A flat protein surface offers a binder few pockets to fill, and when its nonpolar patches lie among charged side chains, covering the one means accommodating the other. This was the problem posed by a methyltransferase type 11 domain-containing protein, where the site consisted largely of β-strands. The binder was an 89-residue miniprotein. All structures and binding outcomes described here were computed, not measured.

Target: MADKEIKLDIGCGKNKKEGFIGIDIDPNSNADITASALNLPFENSSVDEIICSHLVEHFPPAELQKFFDEIYRVLKPGAKAWLKADREWSEGRLLRKDPDHKKRYSAKEIEKMVGKFSYSEVKREIYRFGWHIRNKIFIRLKK

Starting binder: MSRRERELYRERFGQILKYLKNNVDLPADEEDIRLAVEELREVLRGYREGRISREDLLEAIREQGLTEEQVMRYINNNPELREVVREFQ

In the starting model, the binder's first helix lay along target Tyr127, Phe129 and Phe138. The following loop reached target Ile51, Trp82 and Lys84, and the second helix met target Phe129, Arg134 and Lys136. Each trial was compared with the current lead, initially this design.

The first trial, Q15M, was predicted to be equivalent to the current lead. Binder Gln15, in the first helix, had rested against target Arg128 and hydrogen-bonded to its backbone. Methionine gave up that bond but spread across target Tyr127, Arg128 and Phe129. The added nonpolar contact may have offset the loss, and the change was not kept.

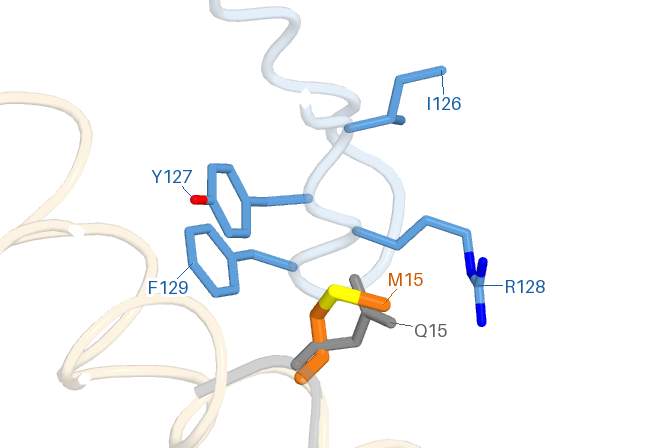
Q15M near target Tyr127, Arg128 and Phe129, with the old side chain gray, the new one orange and target residues blue. These views use one predicted model apiece and draw its polar contacts as dashes; the text follows the consensus of the predictions, so the two can differ.

Introducing D29E into the loop was expected to weaken binding. Binder Asp29 formed a salt bridge with target Lys136 while lying near the like charge of target Asp86. Glutamate preserved both relationships and added packing and a hydrogen bond with target His54. These contacts did not explain the decline, and aspartate stayed.

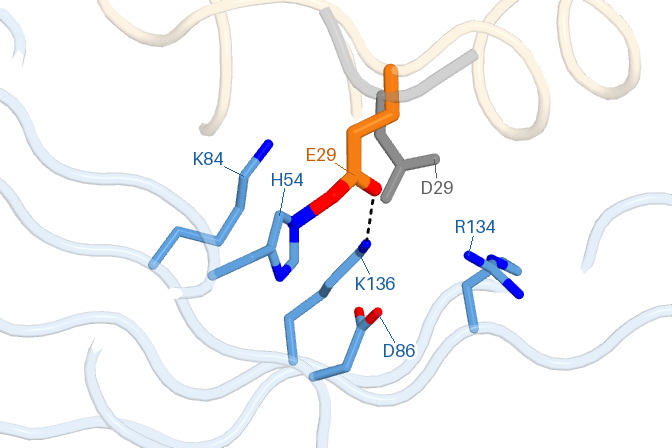
D29E among target His54, Lys84, Asp86 and Lys136.

The K18F/P27H variant lost predicted affinity. In the first helix, binder Lys18 had paired with target Glu125, hydrogen-bonded to the backbone of Ile126 and leaned on Tyr127; phenylalanine kept only the tyrosine contact. In the loop, histidine traded the proline's contact with target Ile51 for a network including target Asp9, Asn15 and Ser53. Losing either the lysine's charge or the proline's rigidity could have outweighed those additions, and both changes were discarded.

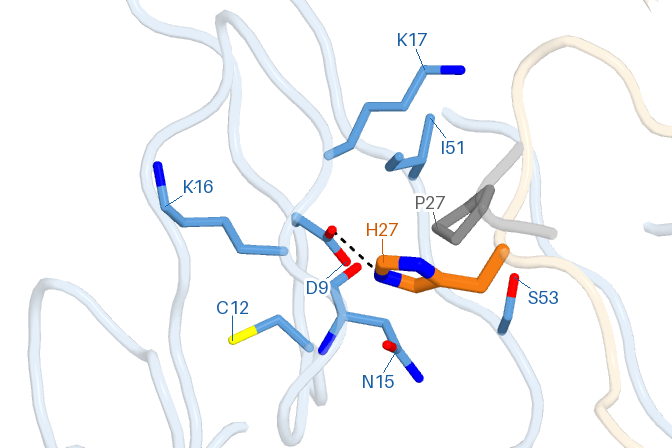
P27H beside target Asp9, Asn15, Lys17, Ile51 and Ser53.

N23Q was probably indistinguishable from the current lead, by prediction. Binder Asn23, at the end of the first helix, hydrogen-bonded to target Lys84 and touched Phe138. Glutamine did the same, with some added packing against the lysine. The amide apparently served at either length, and asparagine was retained.

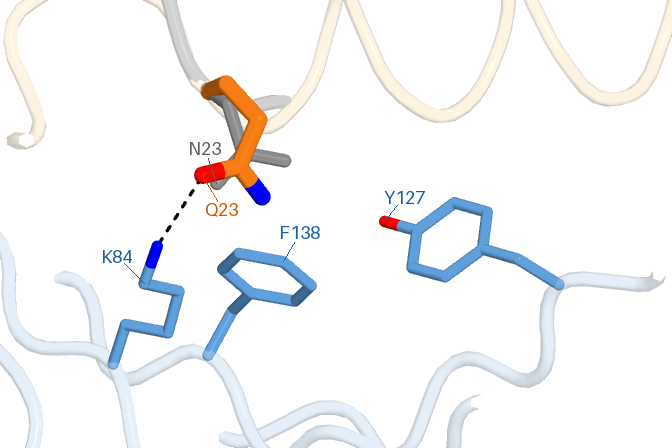
N23Q with target Lys84, Tyr127 and Phe138.

For K18T/A36R, computed binding was greatly weakened, and the variant could not be placed on the target with confidence. Threonine lacked the charge and reach with which binder Lys18 had engaged target Glu125. Arginine put a long, charged side chain where binder Ala36, in the second helix, had fitted against target Phe129. Either might have been responsible, and neither was kept.

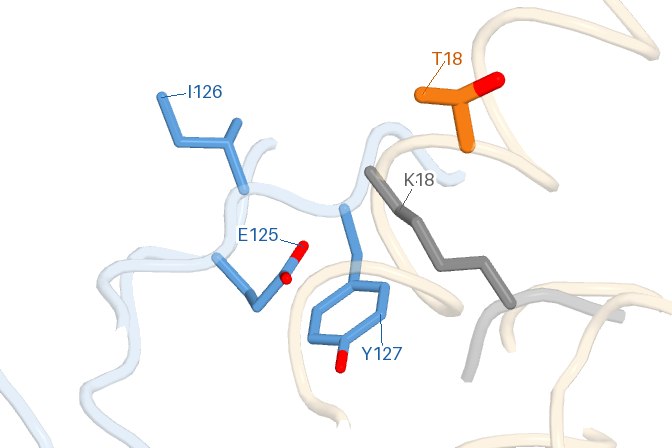
K18T, laid onto the earlier design's pose, near target Glu125, Ile126 and Tyr127.

N22D was predicted to be better than the current lead. Binder Asn22, in the first helix, had hydrogen-bonded to target Tyr127 and touched Phe138. Aspartate kept the bond and now packed against the tyrosine instead. A carboxylate is a strong acceptor for a phenolic hydroxyl, which may have compensated for the nearby negative charge of target Glu125. This variant became the current lead.

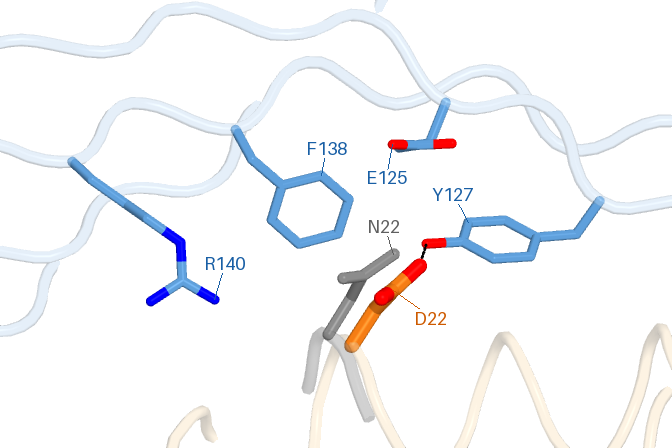
N22D among target Glu125, Tyr127 and Phe138.

Adding Q15M to this new background was expected to make no difference. Methionine again exchanged the hydrogen bond to the target Arg128 backbone for broader contact with Tyr127 and Phe129. Elsewhere, binder Glu31 gained a salt bridge with target Arg134, while binder Lys18 lost its bond to the target Ile126 backbone. The current lead stood.

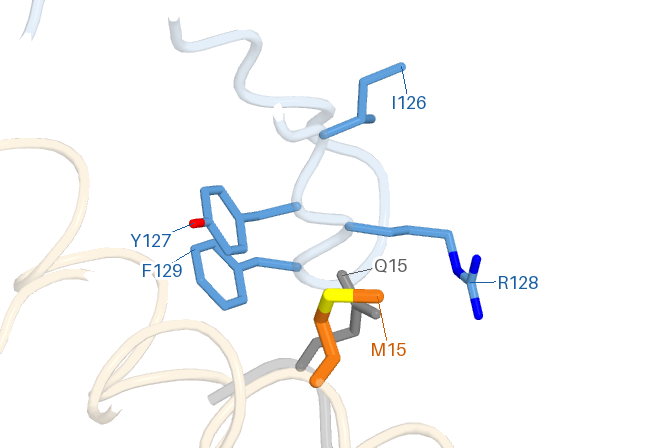
Q15M alongside target Ile126, Tyr127, Arg128 and Phe129.

The K18A/E39D variant lost affinity in the prediction. Alanine at binder position 18 scarcely reached target Tyr127 and had none of the lysine's polar interactions. In the second helix, aspartate preserved the contact of binder Glu39 with target Phe129 and its hydrogen bond to the Gly130 backbone. Removal of the lysine was thus the likelier cause, although it was not tested alone. The pair was dropped.

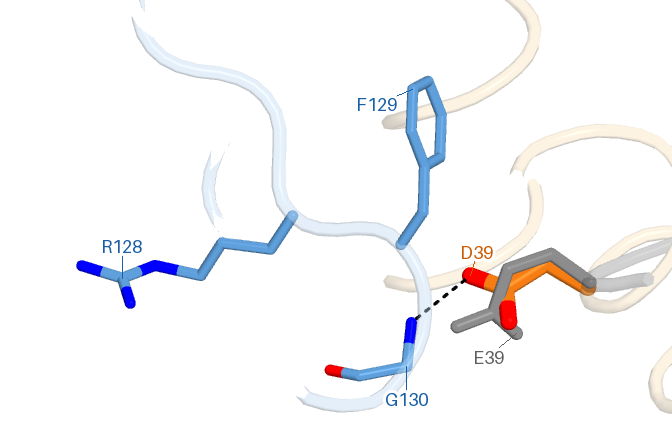
E39D near target Arg128, Phe129 and Gly130.

L35Y probably left binding where it was, according to the computation. Binder Leu35, in the second helix, lay against target Phe129, His132 and Arg134, and tyrosine met the same residues. The position evidently had room for an aromatic ring, but with no clear benefit, leucine remained.

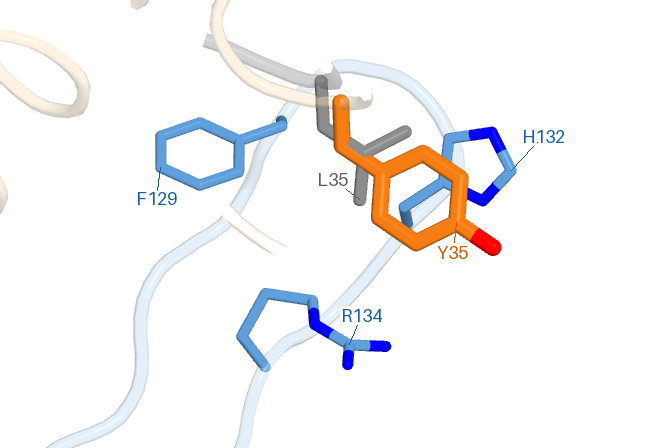
L35Y against target Phe129, His132 and Arg134.

With Q15M/V24E/D25N, predicted binding improved. Methionine covered target Tyr127, Arg128 and Phe129 as before. In the loop, binder Val24 had only grazed target Lys17, and glutamate found no lasting partner, while asparagine at position 25 kept the aspartate's contact with target Trp82. Nearby, binder Asp22 gained contact with target Phe138 and a backbone hydrogen bond with Arg140, and binder Leu26 reached target Leu83. Since Q15M alone had been neutral, the loop changes may have helped by reseating their neighbors, but no single change could be credited. All three were carried forward.

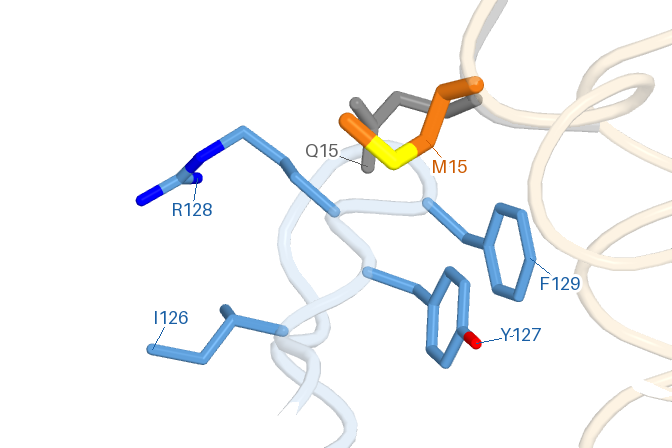
Q15M with target Tyr127, Arg128 and Phe129.

Y19E/P27M/D32I was predicted to be far worse than the current lead, and no reliable bound arrangement emerged. The changes removed the ring of binder Tyr19 from target Tyr127 and Phe129, replaced the rigid loop proline beside target Ile51, and eliminated the charge that paired binder Asp32 with target Arg134 and Lys136. With both helices and the loop altered, the cause could not be assigned. None was adopted.

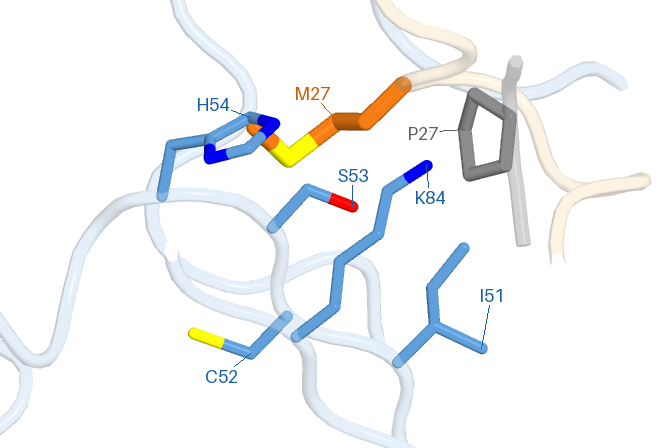
P27M, laid onto the earlier design's pose, near target Ile51, Ser53 and Lys84.

Introducing N23M was expected to make binding much weaker. Methionine touched target Lys84 and Phe138 but could not replace the hydrogen bond from binder Asn23 to the lysine. The binder also lost its Asp22 backbone bond with target Arg140 and its Leu26 contact with target Leu83. Since the similarly sized glutamine had been tolerated, polarity seemed to matter more here than length. Asparagine stayed.

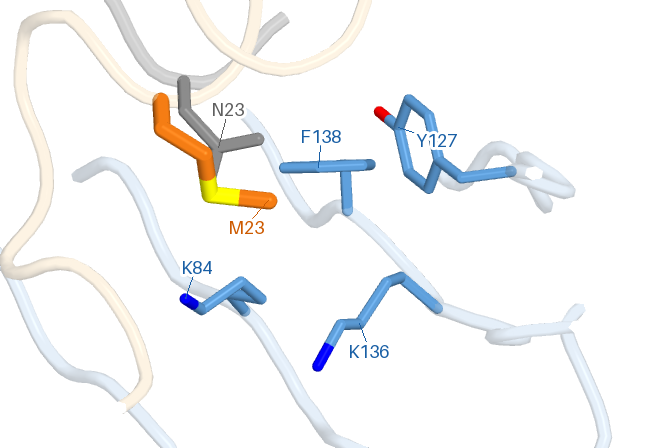
N23M among target Lys84, Lys136 and Phe138.

The D22E variant suffered a large loss of predicted affinity. Glutamate still hydrogen-bonded to target Tyr127, but it gave up the aspartate's packing on Tyr127 and Phe138 and the backbone bond with Arg140. It now lay directly against target Glu125. The extra methylene may have turned a tolerable proximity of like charges into a costly one, and the change was rejected.

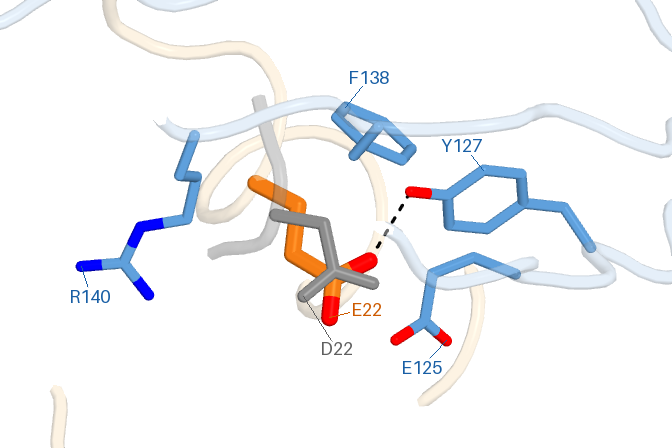
D22E with target Glu125, Tyr127, Phe138 and Arg140.

M15A/L26Y/A28Q was probably looser than the current lead, by prediction. Alanine at position 15 surrendered most of the methionine's packing. In the loop, binder Leu26 had nestled among target Ile51, Trp82, Leu83, Lys84 and Phe138; tyrosine lost Ile51 and Lys84 and reached Ile139. Glutamine at position 28, like the alanine before it, only brushed target Lys84. Reduced helix packing or a displaced loop could have accounted for the result, and the set was discarded.

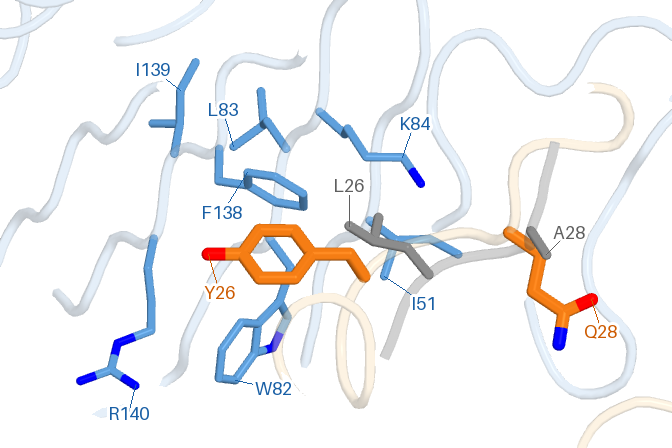
L26Y and A28Q near target Ile51, Trp82, Leu83, Lys84 and Phe138.

For L26M/D29E/E39I, computed binding was greatly weakened. Methionine at position 26 left target Ile51 and Phe138 and picked up Ser53. Glutamate at position 29 kept the aspartate's contacts, by now with target His54, Lys84 and Lys136, although this change had been unfavorable alone. Isoleucine at position 39 still touched target Phe129 but could not hydrogen-bond to the Gly130 backbone. Several penalties may have accumulated, and the current lead stood.

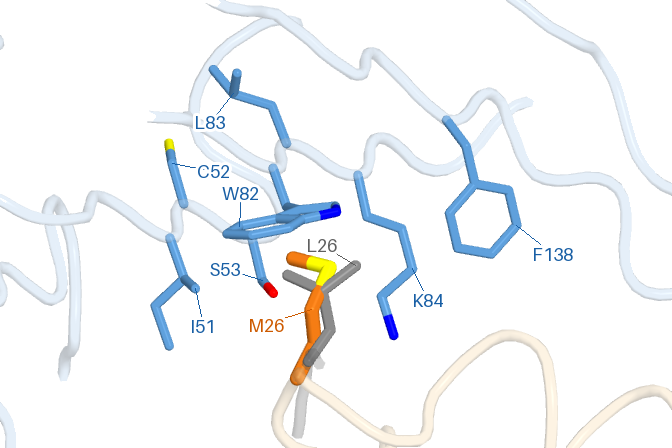
L26M among target Ile51, Ser53, Trp82, Lys84 and Phe138.

L26F/L35F was predicted to be better than the current lead. Binder Phe26 lost the leucine's contact with target Ile51 but kept Trp82, Leu83, Lys84 and Phe138, while binder Phe35 retained target Phe129, His132 and Arg134. Elsewhere, binder Ile16 reached target Phe129 and binder Ala28 gained a backbone hydrogen bond with target Asn15, although some contacts around the loop disappeared. The broad nonpolar rings plausibly suited these aromatic patches, but their contributions were not separated. Both changes were kept.

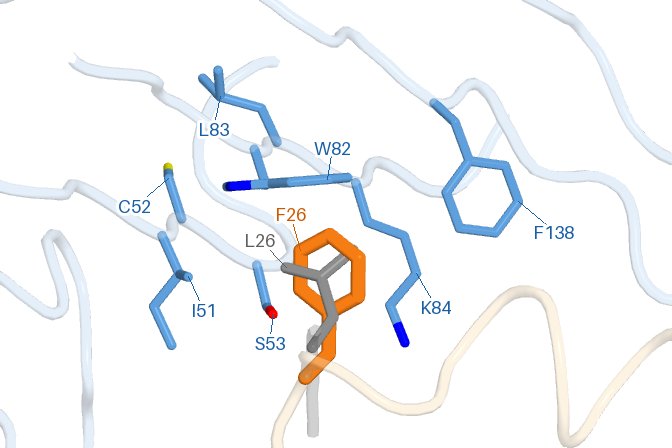
L26F among target Trp82, Leu83, Lys84 and Phe138.

This variant, carrying Q15M/N22D/V24E/D25N/L26F/L35F, was the best design overall. It had a confidently modelled interface and was predicted to bind far better than the starting binder.

Final binder: MSRRERELYRERFGMILKYLKDNENFPADEEDIRFAVEELREVLRGYREGRISREDLLEAIREQGLTEEQVMRYINNNPELREVVREFQ

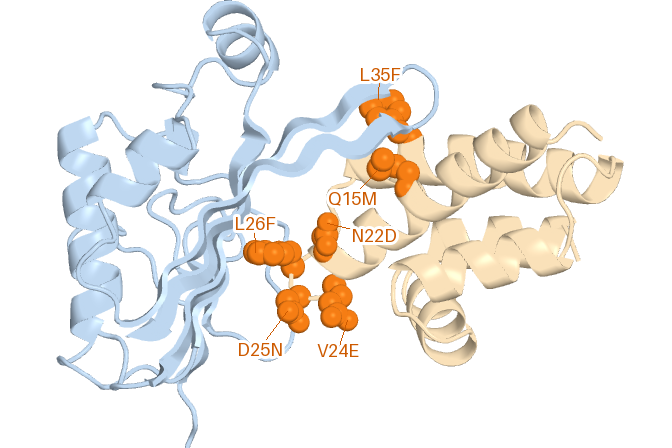
The final complex, with the target pale blue, the binder pale orange and side chains that differ from the start as orange spheres.

The predictions favored nonpolar cover for the target's aromatic patches, bordered by closely fitted polar groups. In the best design, binder Phe26 lay against target Trp82 and Phe138, while binder Met15, Tyr19, Phe35 and Ala36 gathered around target Phe129. The two phenylalanines were supported only as a pair, and methionine was neutral alone. The clearest preferences were for aspartate at binder position 22, facing target Tyr127; an amide at 23, bonding to target Lys84; and aspartate over glutamate at 29, near target Lys136.

Evidence from combined changes also favored keeping binder Lys18 opposite target Glu125, Pro27 in the loop, Asp32 opposite target Arg134 and Lys136, and an acidic residue at 39 for the target Gly130 backbone. The changes to avoid, on these predictions, were lengthening the acids at 22 and 29, replacing the amide at 23 with a nonpolar side chain and, less certainly, removing Lys18 or Tyr19 or crowding position 36.